Designing an antibody Fv against the toxin RelE

The target is the addiction module toxin RelE from the Parcubacteria group, possibly a single domain of it: MSIKNFEIRFFDEALDFIYQLSEADKAKILAHIKTMETDFDTVYTKLLKSPIRELVVKKYRLLFFIKKNTIYFVRGFIKKSQKTPIQEIHKAEDIYKMMQ

The starting Fv, numbered sequentially along each chain (H: marks heavy, L: marks light, and target residues have no prefix): VH: QVQLQQSDAELVKPGASVKISCKASGYTFTSYRMHWAKQKPEQGLEWIGYIDPKNGNTKYNEKFKGKATLTADKSSSTAYMQLNSLTSEDSAVYFCKRYYFTHWGQGTTLTVSS VL: DIQMTQSPASLSVSVGETVTITCRASENIGYNLAWYQQKQGKSPQLLVYAASFRKDGVPSRFSGSGSGTQYSLKINSLQSEDFGSYYCQHVSKNSWTFGGGTRLEIK

The predicted pose of the binder on its target:
Amino acid sequence: MSIKNFEIRFFDEALDFIYQLSEADKAKILAHIKTMETDFDTVYTKLLKSPIRELVVKKYRLLFFIKKNTIYFVRGFIKKSQKTPIQEIHKAEDIYKMMQ
Amino acid sequence: QVQLQQSDAELVKPGASVKISCKASGYTFTSYRMHWAKQKPEQGLEWIGYIDPKNGNTKYNEKFKGKATLTADKSSSTAYMQLNSLTSEDSAVYFCKRYYFTHWGQGTTLTVSS
Amino acid sequence: DIQMTQSPASLSVSVGETVTITCRASENIGYNLAWYQQKQGKSPQLLVYAASFRKDGVPSRFSGSGSGTQYSLKINSLQSEDFGSYYCQHVSKNSWTFGGGTRLEIK
Repeated sequence: MSIKNFEIRFFDEALDFIYQLSEADKAKILAHIKTMETDFDTVYTKLLKSPIRELVVKKYRLLFFIKKNTIYFVRGFIKKSQKTPIQEIHKAEDIYKMMQ
Repeated sequence: QVQLQQSDAELVKPGASVKISCKASGYTFTSYRMHWAKQKPEQGLEWIGYIDPKNGNTKYNEKFKGKATLTADKSSSTAYMQLNSLTSEDSAVYFCKRYYFTHWGQGTTLTVSS
Repeated sequence: DIQMTQSPASLSVSVGETVTITCRASENIGYNLAWYQQKQGKSPQLLVYAASFRKDGVPSRFSGSGSGTQYSLKINSLQSEDFGSYYCQHVSKNSWTFGGGTRLEIK
């Protein structure tokens, strides 16, 4: 098993979303994100629309993308339907483009 | 971008009061608690308390109850800290800081001198 | 009331050395811990948040670790610009507590 090392960065909106949750849910999300640094493949994520990916924890969704070995968390929301809201994907894409 | 701009340095006499301001921009002022901290020369940081600008609720470190009064003005996106009955022990740099981790004001130096 | 005990209070070290600064919380604080660097006359600058995530732009020689009640900031291969004061902080919605600070001085 190979060890992959990612850096983790948060945009304010994603961090704000996480830190407004209950202590238990915040801790669970942050533990998953910490695992992504060294064992990314063991954490449940989904590719939504290249390059936008989604971390899935309970009812919570954190949108991220990867650039140069850095995982950037850019959006967080509570999933209310089976599809990720297209508006959230667009917001994440806009941030990705701003970083090009 | 988030900015917290504090009022200018103050030189005041013992027994007076002072009101330090912290003007917020680049975010929704009412969505975050504003915290205040004190740093005396050659000493560490002390938490004073916070105000929730949405509803005016405050919480104070017991050490600062009666010394500090925190207020906020939603219309100007400005938080205030009033310090009463000043003594030389109140000479310090005072910081405002938005809740979470990253955004500090630049600090306001208070000098209490006879 | 959470108390943060930071050690050491000061260190004299040379460029190139490895430094470890520790903070102990009086109870389990989970991920509610940050590390700051402060240069004389400046506001504190965030280095590490949520115990172990480095702020963007912070050199990789800085690393935070720990959980529960024991936390550390490690500086590998110290550089001349790393001298200054360092603080840990318990950050919660309802209260903050700072560690007593560590003055890092050139030997």

All structures and binding outcomes here are predicted by a model, and none has been measured.

1. Problem: What follows from swapping Y to R at position H:32 and D to E at position L:56? Solution: By the model, this variant is more likely to bind, and it becomes the reference, the design on which further swaps are made. H:R32 still rests against the target's D16 but replaces tyrosine's hydrogen bond with a salt bridge. L:E56 keeps the existing salt bridge to R9. Pairing a positive side chain with acidic D16 plausibly helps, though neither swap is tested alone.

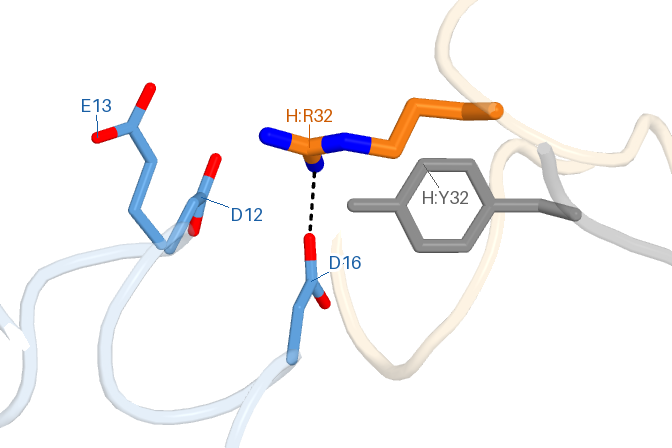
Y to R at position H:32, with the old side chain gray, the new one orange, and target residues D12, E13 and D16 blue. These views use one predicted model apiece and draw its polar contacts as dashes; the text follows the consensus of the predictions, so the two can differ.

2. Problem: How does the reference respond to Y to W at position H:99 and F to G at position L:53? Solution: The model finds it far less likely to bind, so both swaps are dropped. H:Y99 only grazes the target, whereas L:F53, in CDR-L2, lies against I8, F10, I33 and K34. Glycine leaves no side chain to cover that largely hydrophobic patch. This is a likely cause, but the variant cannot be placed reliably, so its contacts are unknown.

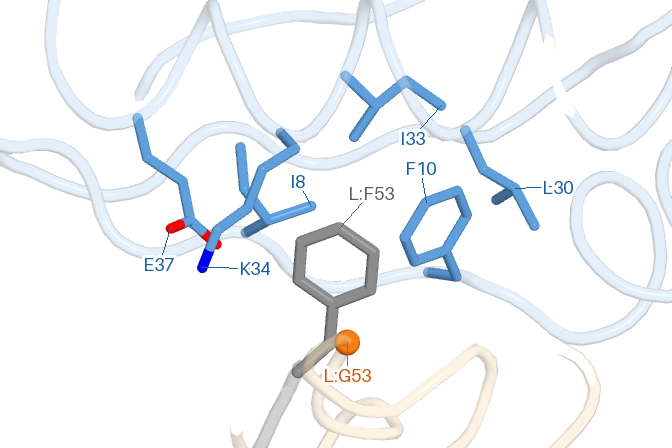
F to G at position L:53, with target residues I8, F10, I33 and K34.

3. Problem: What if E to D at position L:56 accompanies K to L at position L:93? Solution: Binding becomes much less likely in the model, and the reference stands. L:D56 still pairs with R9, but leucine cannot make the hydrogen bond that L:K93, in CDR-L3, gives to the Q20 backbone. It only brushes Y19 and E23. That loss may outweigh a new bond from H:Y99 to the Y19 backbone.

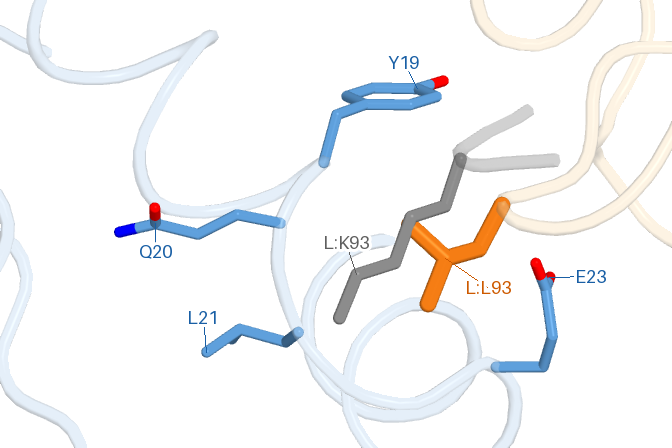
K to L at position L:93, near target residues Y19, Q20 and E23.

4. Problem: What comes of Y to F at position H:100 with K to H at position L:93? Solution: The variant is predicted to be far less likely to bind and is set aside. H:Y100 lies against D16 and Y19 and hydrogen-bonds to the Y19 backbone, while phenylalanine makes no lasting contact. L:H93 gives up the Q20 bond and meets E23 through its own backbone. Either loss could matter, despite new contacts from H:R98 and H:Y99.

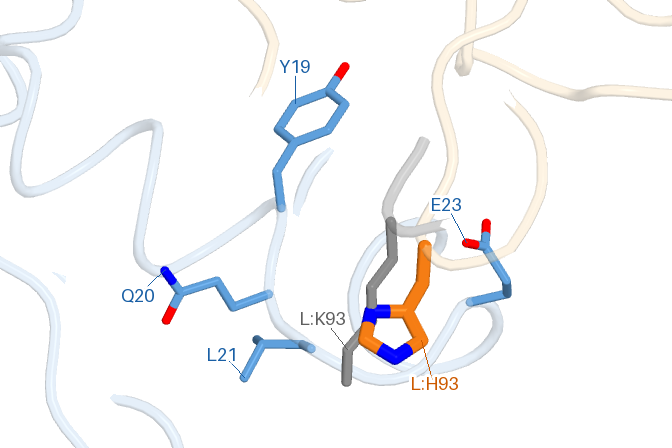
K to H at position L:93, near target residues Y19, Q20 and E23.

5. Problem: How do Y to I at position L:31 and S to Y at position L:92 fare? Solution: They make binding much less likely, by the model, and neither is kept. L:Y31, in CDR-L1, covers A27, L30 and A31 on a target helix, and its backbone bonds to Y19. Isoleucine retains only L30. L:Y92 settles against E23, but L:N32 loses its hydrogen bond to that residue, so both swaps may disturb this region.

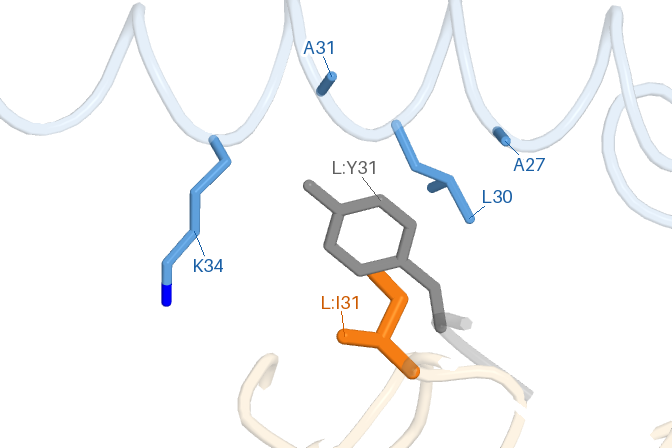
Y to I at position L:31, beside target residues A27, L30 and A31.

6. Problem: What is the effect of Y to V at position L:49 and A to I at position L:51? Solution: The model rates this variant far more likely to bind, making it the new reference. Valine at framework position L:49 keeps the packing against F10 and L15 but loses the hydrogen bond to the F10 backbone. L:51 has no stable target contact before or after. Elsewhere, H:R32 gains a salt bridge to E13 and H:T102 a hydrogen bond to D12. The smaller valine may let the Fv seat better, but the contacts do not clearly explain so large a gain or assign it to either swap.

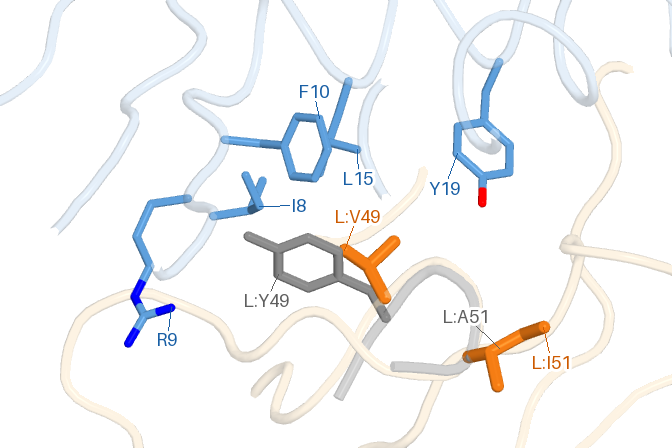
Y to V at position L:49 and A to I at position L:51, with target residues F10 and L15.

7. Problem: What do S to L at position L:52 and F to I at position L:53 do? Solution: Predicted binding is far less likely, and the reference stays. Leucine touches K34 but cannot hydrogen-bond to it as serine does. Isoleucine reaches I8 and F10 but lacks the ring's contacts with I33, K34 and E37, and L:E56 loses its salt bridge to R9. Hydrophobic character alone seems insufficient here.

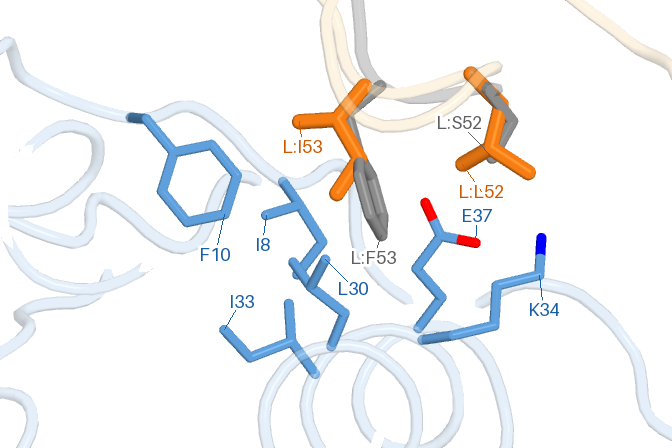
S to L at position L:52 and F to I at position L:53, with target residues I8, F10 and K34.

8. Problem: Where do Y to M at position L:31 and R to S at position L:54 lead? Solution: The variant is about as likely to bind, by the model, and is not adopted. Methionine loses Y19 and A27 but keeps L30 and reaches K34. L:R54 pairs with E7 while sitting near the positive K4 and R9. Serine removes both attraction and repulsion, and its backbone bonds to those of I8 and F10. Gains and losses may cancel.

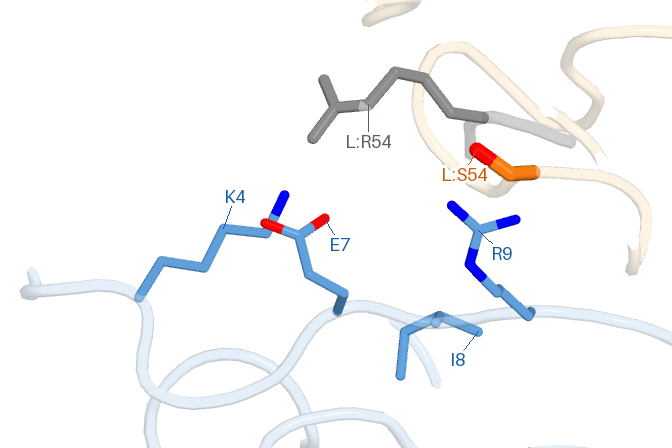
R to S at position L:54, near target residues K4, E7, I8 and R9.

9. Problem: What happens with Y to S at position H:99 and E to R at position L:56? Solution: The modelled likelihood of binding hardly moves, so the reference holds. Serine gives up most of tyrosine's contact with D12 and D16. L:R56 loses the salt bridge to R9 and the hydrogen bond to Y72, yet lies against both residues and F11. That packing, with a new salt bridge from H:R98 to D16, may compensate.

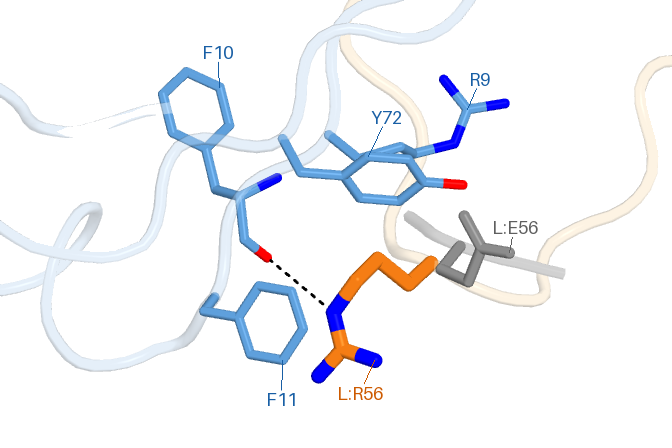
E to R at position L:56, beside target residues R9, F11 and Y72.

10. Problem: How does a variant with Y to P at position H:100 and T to N at position H:102 compare? Solution: It is less likely to bind, according to the model, and is discarded. Proline still meets D16 and Y19, but asparagine loses threonine's hydrogen bond to D12, and H:R32 parts from E13. Proline's constrained backbone may also reshape CDR-H3, although the contacts do not single out a cause.

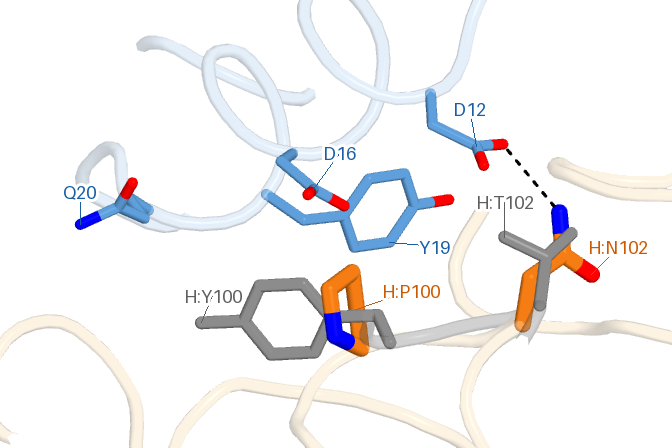
Y to P at position H:100 and T to N at position H:102, with target residues D12, D16 and Y19.

11. Problem: What results from Y to I at position L:31 with F to Y at position L:53? Solution: The model makes binding far less likely, and neither swap is retained. L:I31 again holds only L30. L:Y53 hydrogen-bonds to E37 but leaves I33 and K34, while L:S52 loses its bond to K34. The added hydroxyl may shift the ring, though L:I31, shared with variant 5, could also account for the drop.

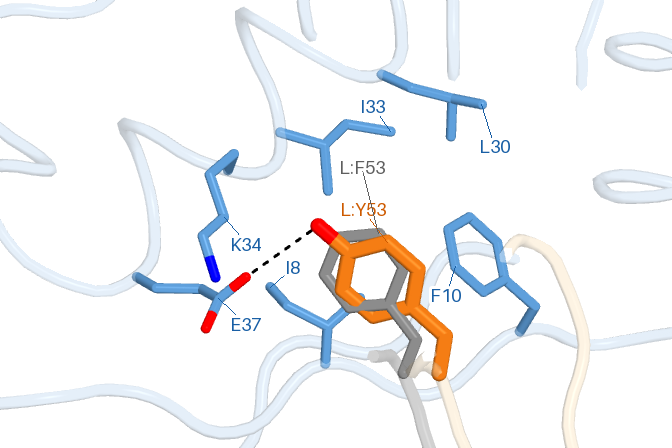
F to Y at position L:53, among target residues I8, F10, I33, K34 and E37.

12. Problem: What about Y to L at position L:31 and V to D at position L:91? Solution: This pair leaves the Fv much less likely to bind in the model, so it is dropped. Leucine, like isoleucine, keeps only L30. L:D91 merely skims Y19 and K26, and H:F101 loses its packing against L15 and Y19. Reduced hydrophobic cover and a charge with no target salt bridge are both plausible costs.

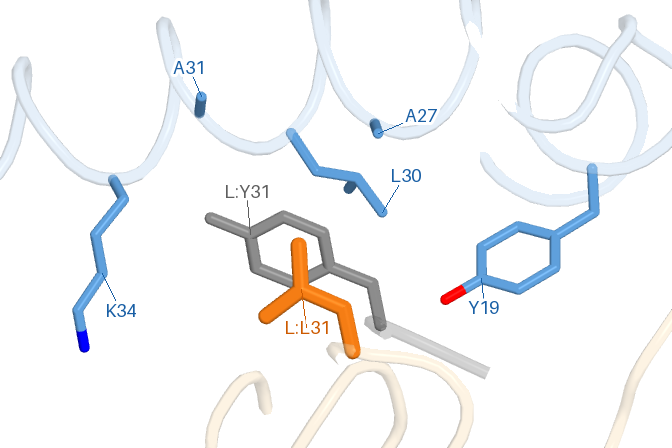
Y to L at position L:31, with target residues Y19, A27 and L30.

13. Problem: How do H to N at position H:103 and N to W at position L:32 affect the design? Solution: By the model, it is far less likely to bind, and the reference remains. H:N103 loses histidine's hydrogen bond to D12. Tryptophan trades the bonds from L:N32 to E23 and K26 for packing against K26, A27 and L30. Its bulk appears to displace L:Y31, which loses Y19, A27 and L30.

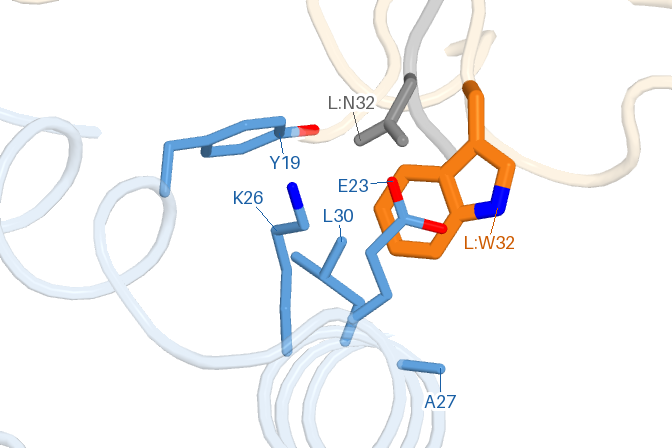
N to W at position L:32, beside target residues E23, K26, A27 and L30.

14. Problem: What follows Y to D at position H:99 and T to P at position H:102? Solution: Binding is predicted to be about equally likely, and the reference is unchanged. The packing of H:99 against D12 and D16 fades, as does the hydrogen bond from H:102 to D12. Meanwhile D16 gains a salt bridge from H:R98 and a bond from the H:Y100 backbone. Neighbours in CDR-H3 seem able to cover for one another.

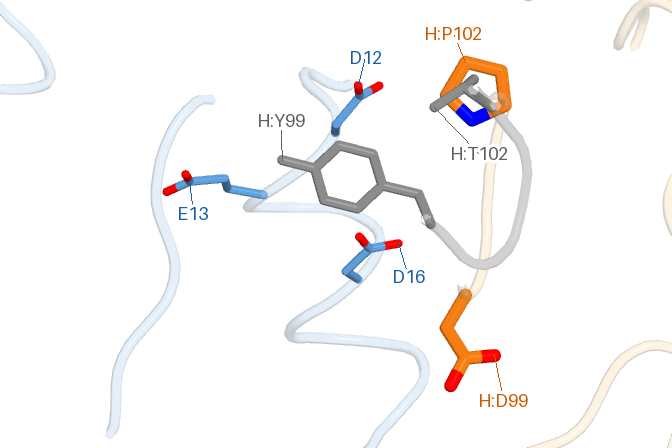
Y to D at position H:99 and T to P at position H:102, with target residues D12, E13 and D16.

15. Problem: How does Y to V at position H:100 combine with T to M at position H:102? Solution: The model sees little change in the likelihood of binding, and the swaps are not carried forward. Valine preserves contact with D16 and Y19, and methionine leans on D12 instead of hydrogen-bonding to it. With H:R98 again pairing with D16, neither the aromatic ring nor threonine's hydroxyl appears essential.

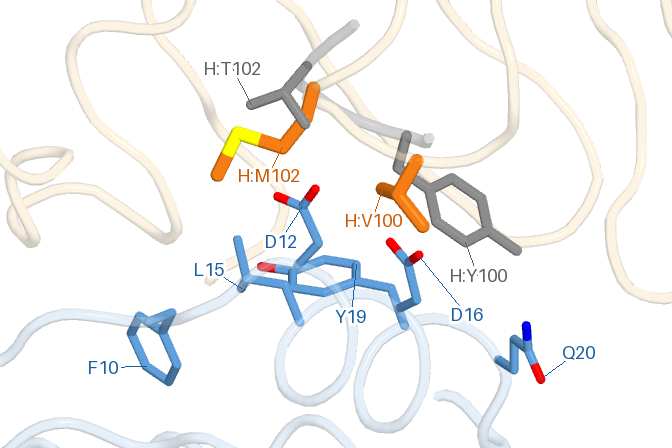
Y to V at position H:100 and T to M at position H:102, with target residues D12, D16 and Y19.

16. Problem: What do F to L at position L:53 and K to I at position L:93 bring? Solution: The result is much less likely to bind, by the model, and is set aside. Leucine keeps I8, F10 and K34 but misses I33 and E37. L:I93 leaves Q20, its backbone bonding to E23, and L:E56 loses its salt bridge to R9. Both swapped positions feature in earlier declines, so either could be responsible.

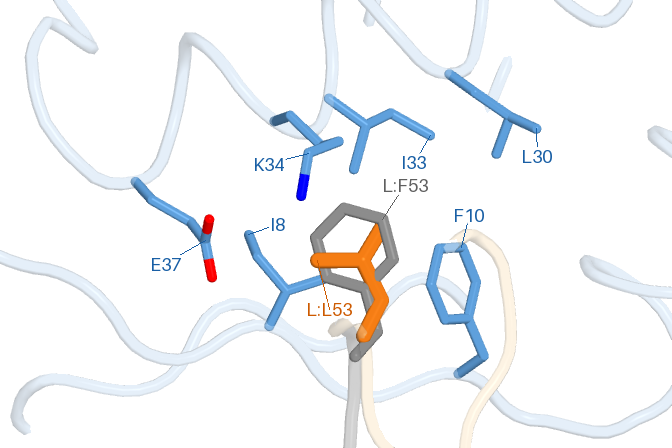
F to L at position L:53, among target residues I8, F10, I33, K34 and E37.

17. Problem: What is the outcome of N to I at position L:32 and V to I at position L:91? Solution: The model judges binding far less likely, and the reference is kept. L:I32 touches Y19 and K26 but cannot reproduce asparagine's hydrogen bonds to E23 and K26, and the L:Y31 backbone loses its bond to Y19. Since L:91 has little target contact either way, the lost polar contacts are the likelier cause.

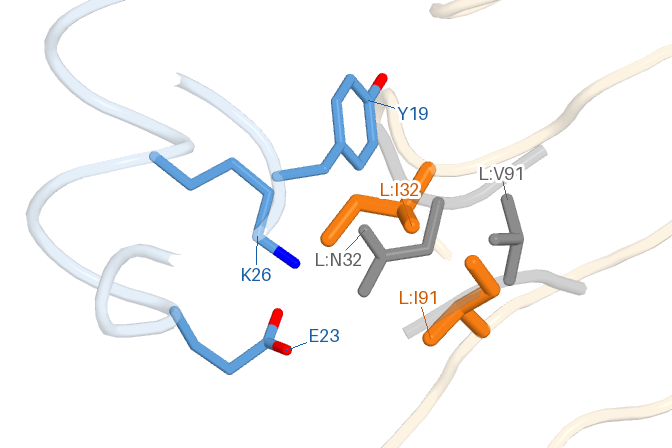
N to I at position L:32 and V to I at position L:91, with target residues Y19, E23 and K26.

The best design is variant 6, which carries H:R32, L:V49, L:I51 and L:E56. By the model, it is far more likely to bind than the starting Fv, and its interface is predicted with confidence.

Its sequence: VH: QVQLQQSDAELVKPGASVKISCKASGYTFTSRRMHWAKQKPEQGLEWIGYIDPKNGNTKYNEKFKGKATLTADKSSSTAYMQLNSLTSEDSAVYFCKRYYFTHWGQGTTLTVSS VL: DIQMTQSPASLSVSVGETVTITCRASENIGYNLAWYQQKQGKSPQLLVVAISFRKEGVPSRFSGSGSGTQYSLKINSLQSEDFGSYYCQHVSKNSWTFGGGTRLEIK

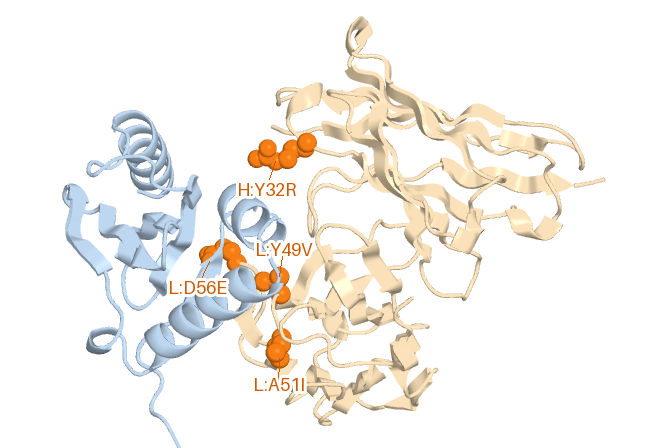
The whole final complex, with the target pale blue, the binder pale orange, and side chains that differ from the start as orange spheres.

Against this target, the predictions favor positive and hydrogen-bonding side chains facing the acidic stretch of helix. H:R32 pairs with E13 and D16, while L:K55, H:T102 and H:H103 meet D12. Nearby, they favor hydrophobic cover, with compact L:V49 on F10 and L15, alongside L:I51, and H:F101 on L15 and Y19.

The clearest preferences are for phenylalanine at L:53 across I8, F10, I33, K34 and E37, small polar asparagine at L:32 for E23 and K26, and lysine at L:93 beside Q20. Every variant replacing one of these is predicted to be far less likely to bind, although each includes a second swap. At L:31, the predictions favor tyrosine over A27 and L30, tolerate methionine in the pairing tried, and argue against isoleucine or leucine.

H:99, H:100, H:102, L:54 and L:56 accept some quite different side chains without a predicted gain. Overall, the predictions favor keeping the L:53 ring unaltered, and avoiding trades of the hydrogen-bonding side chains at L:32 and L:52 for hydrophobic bulk.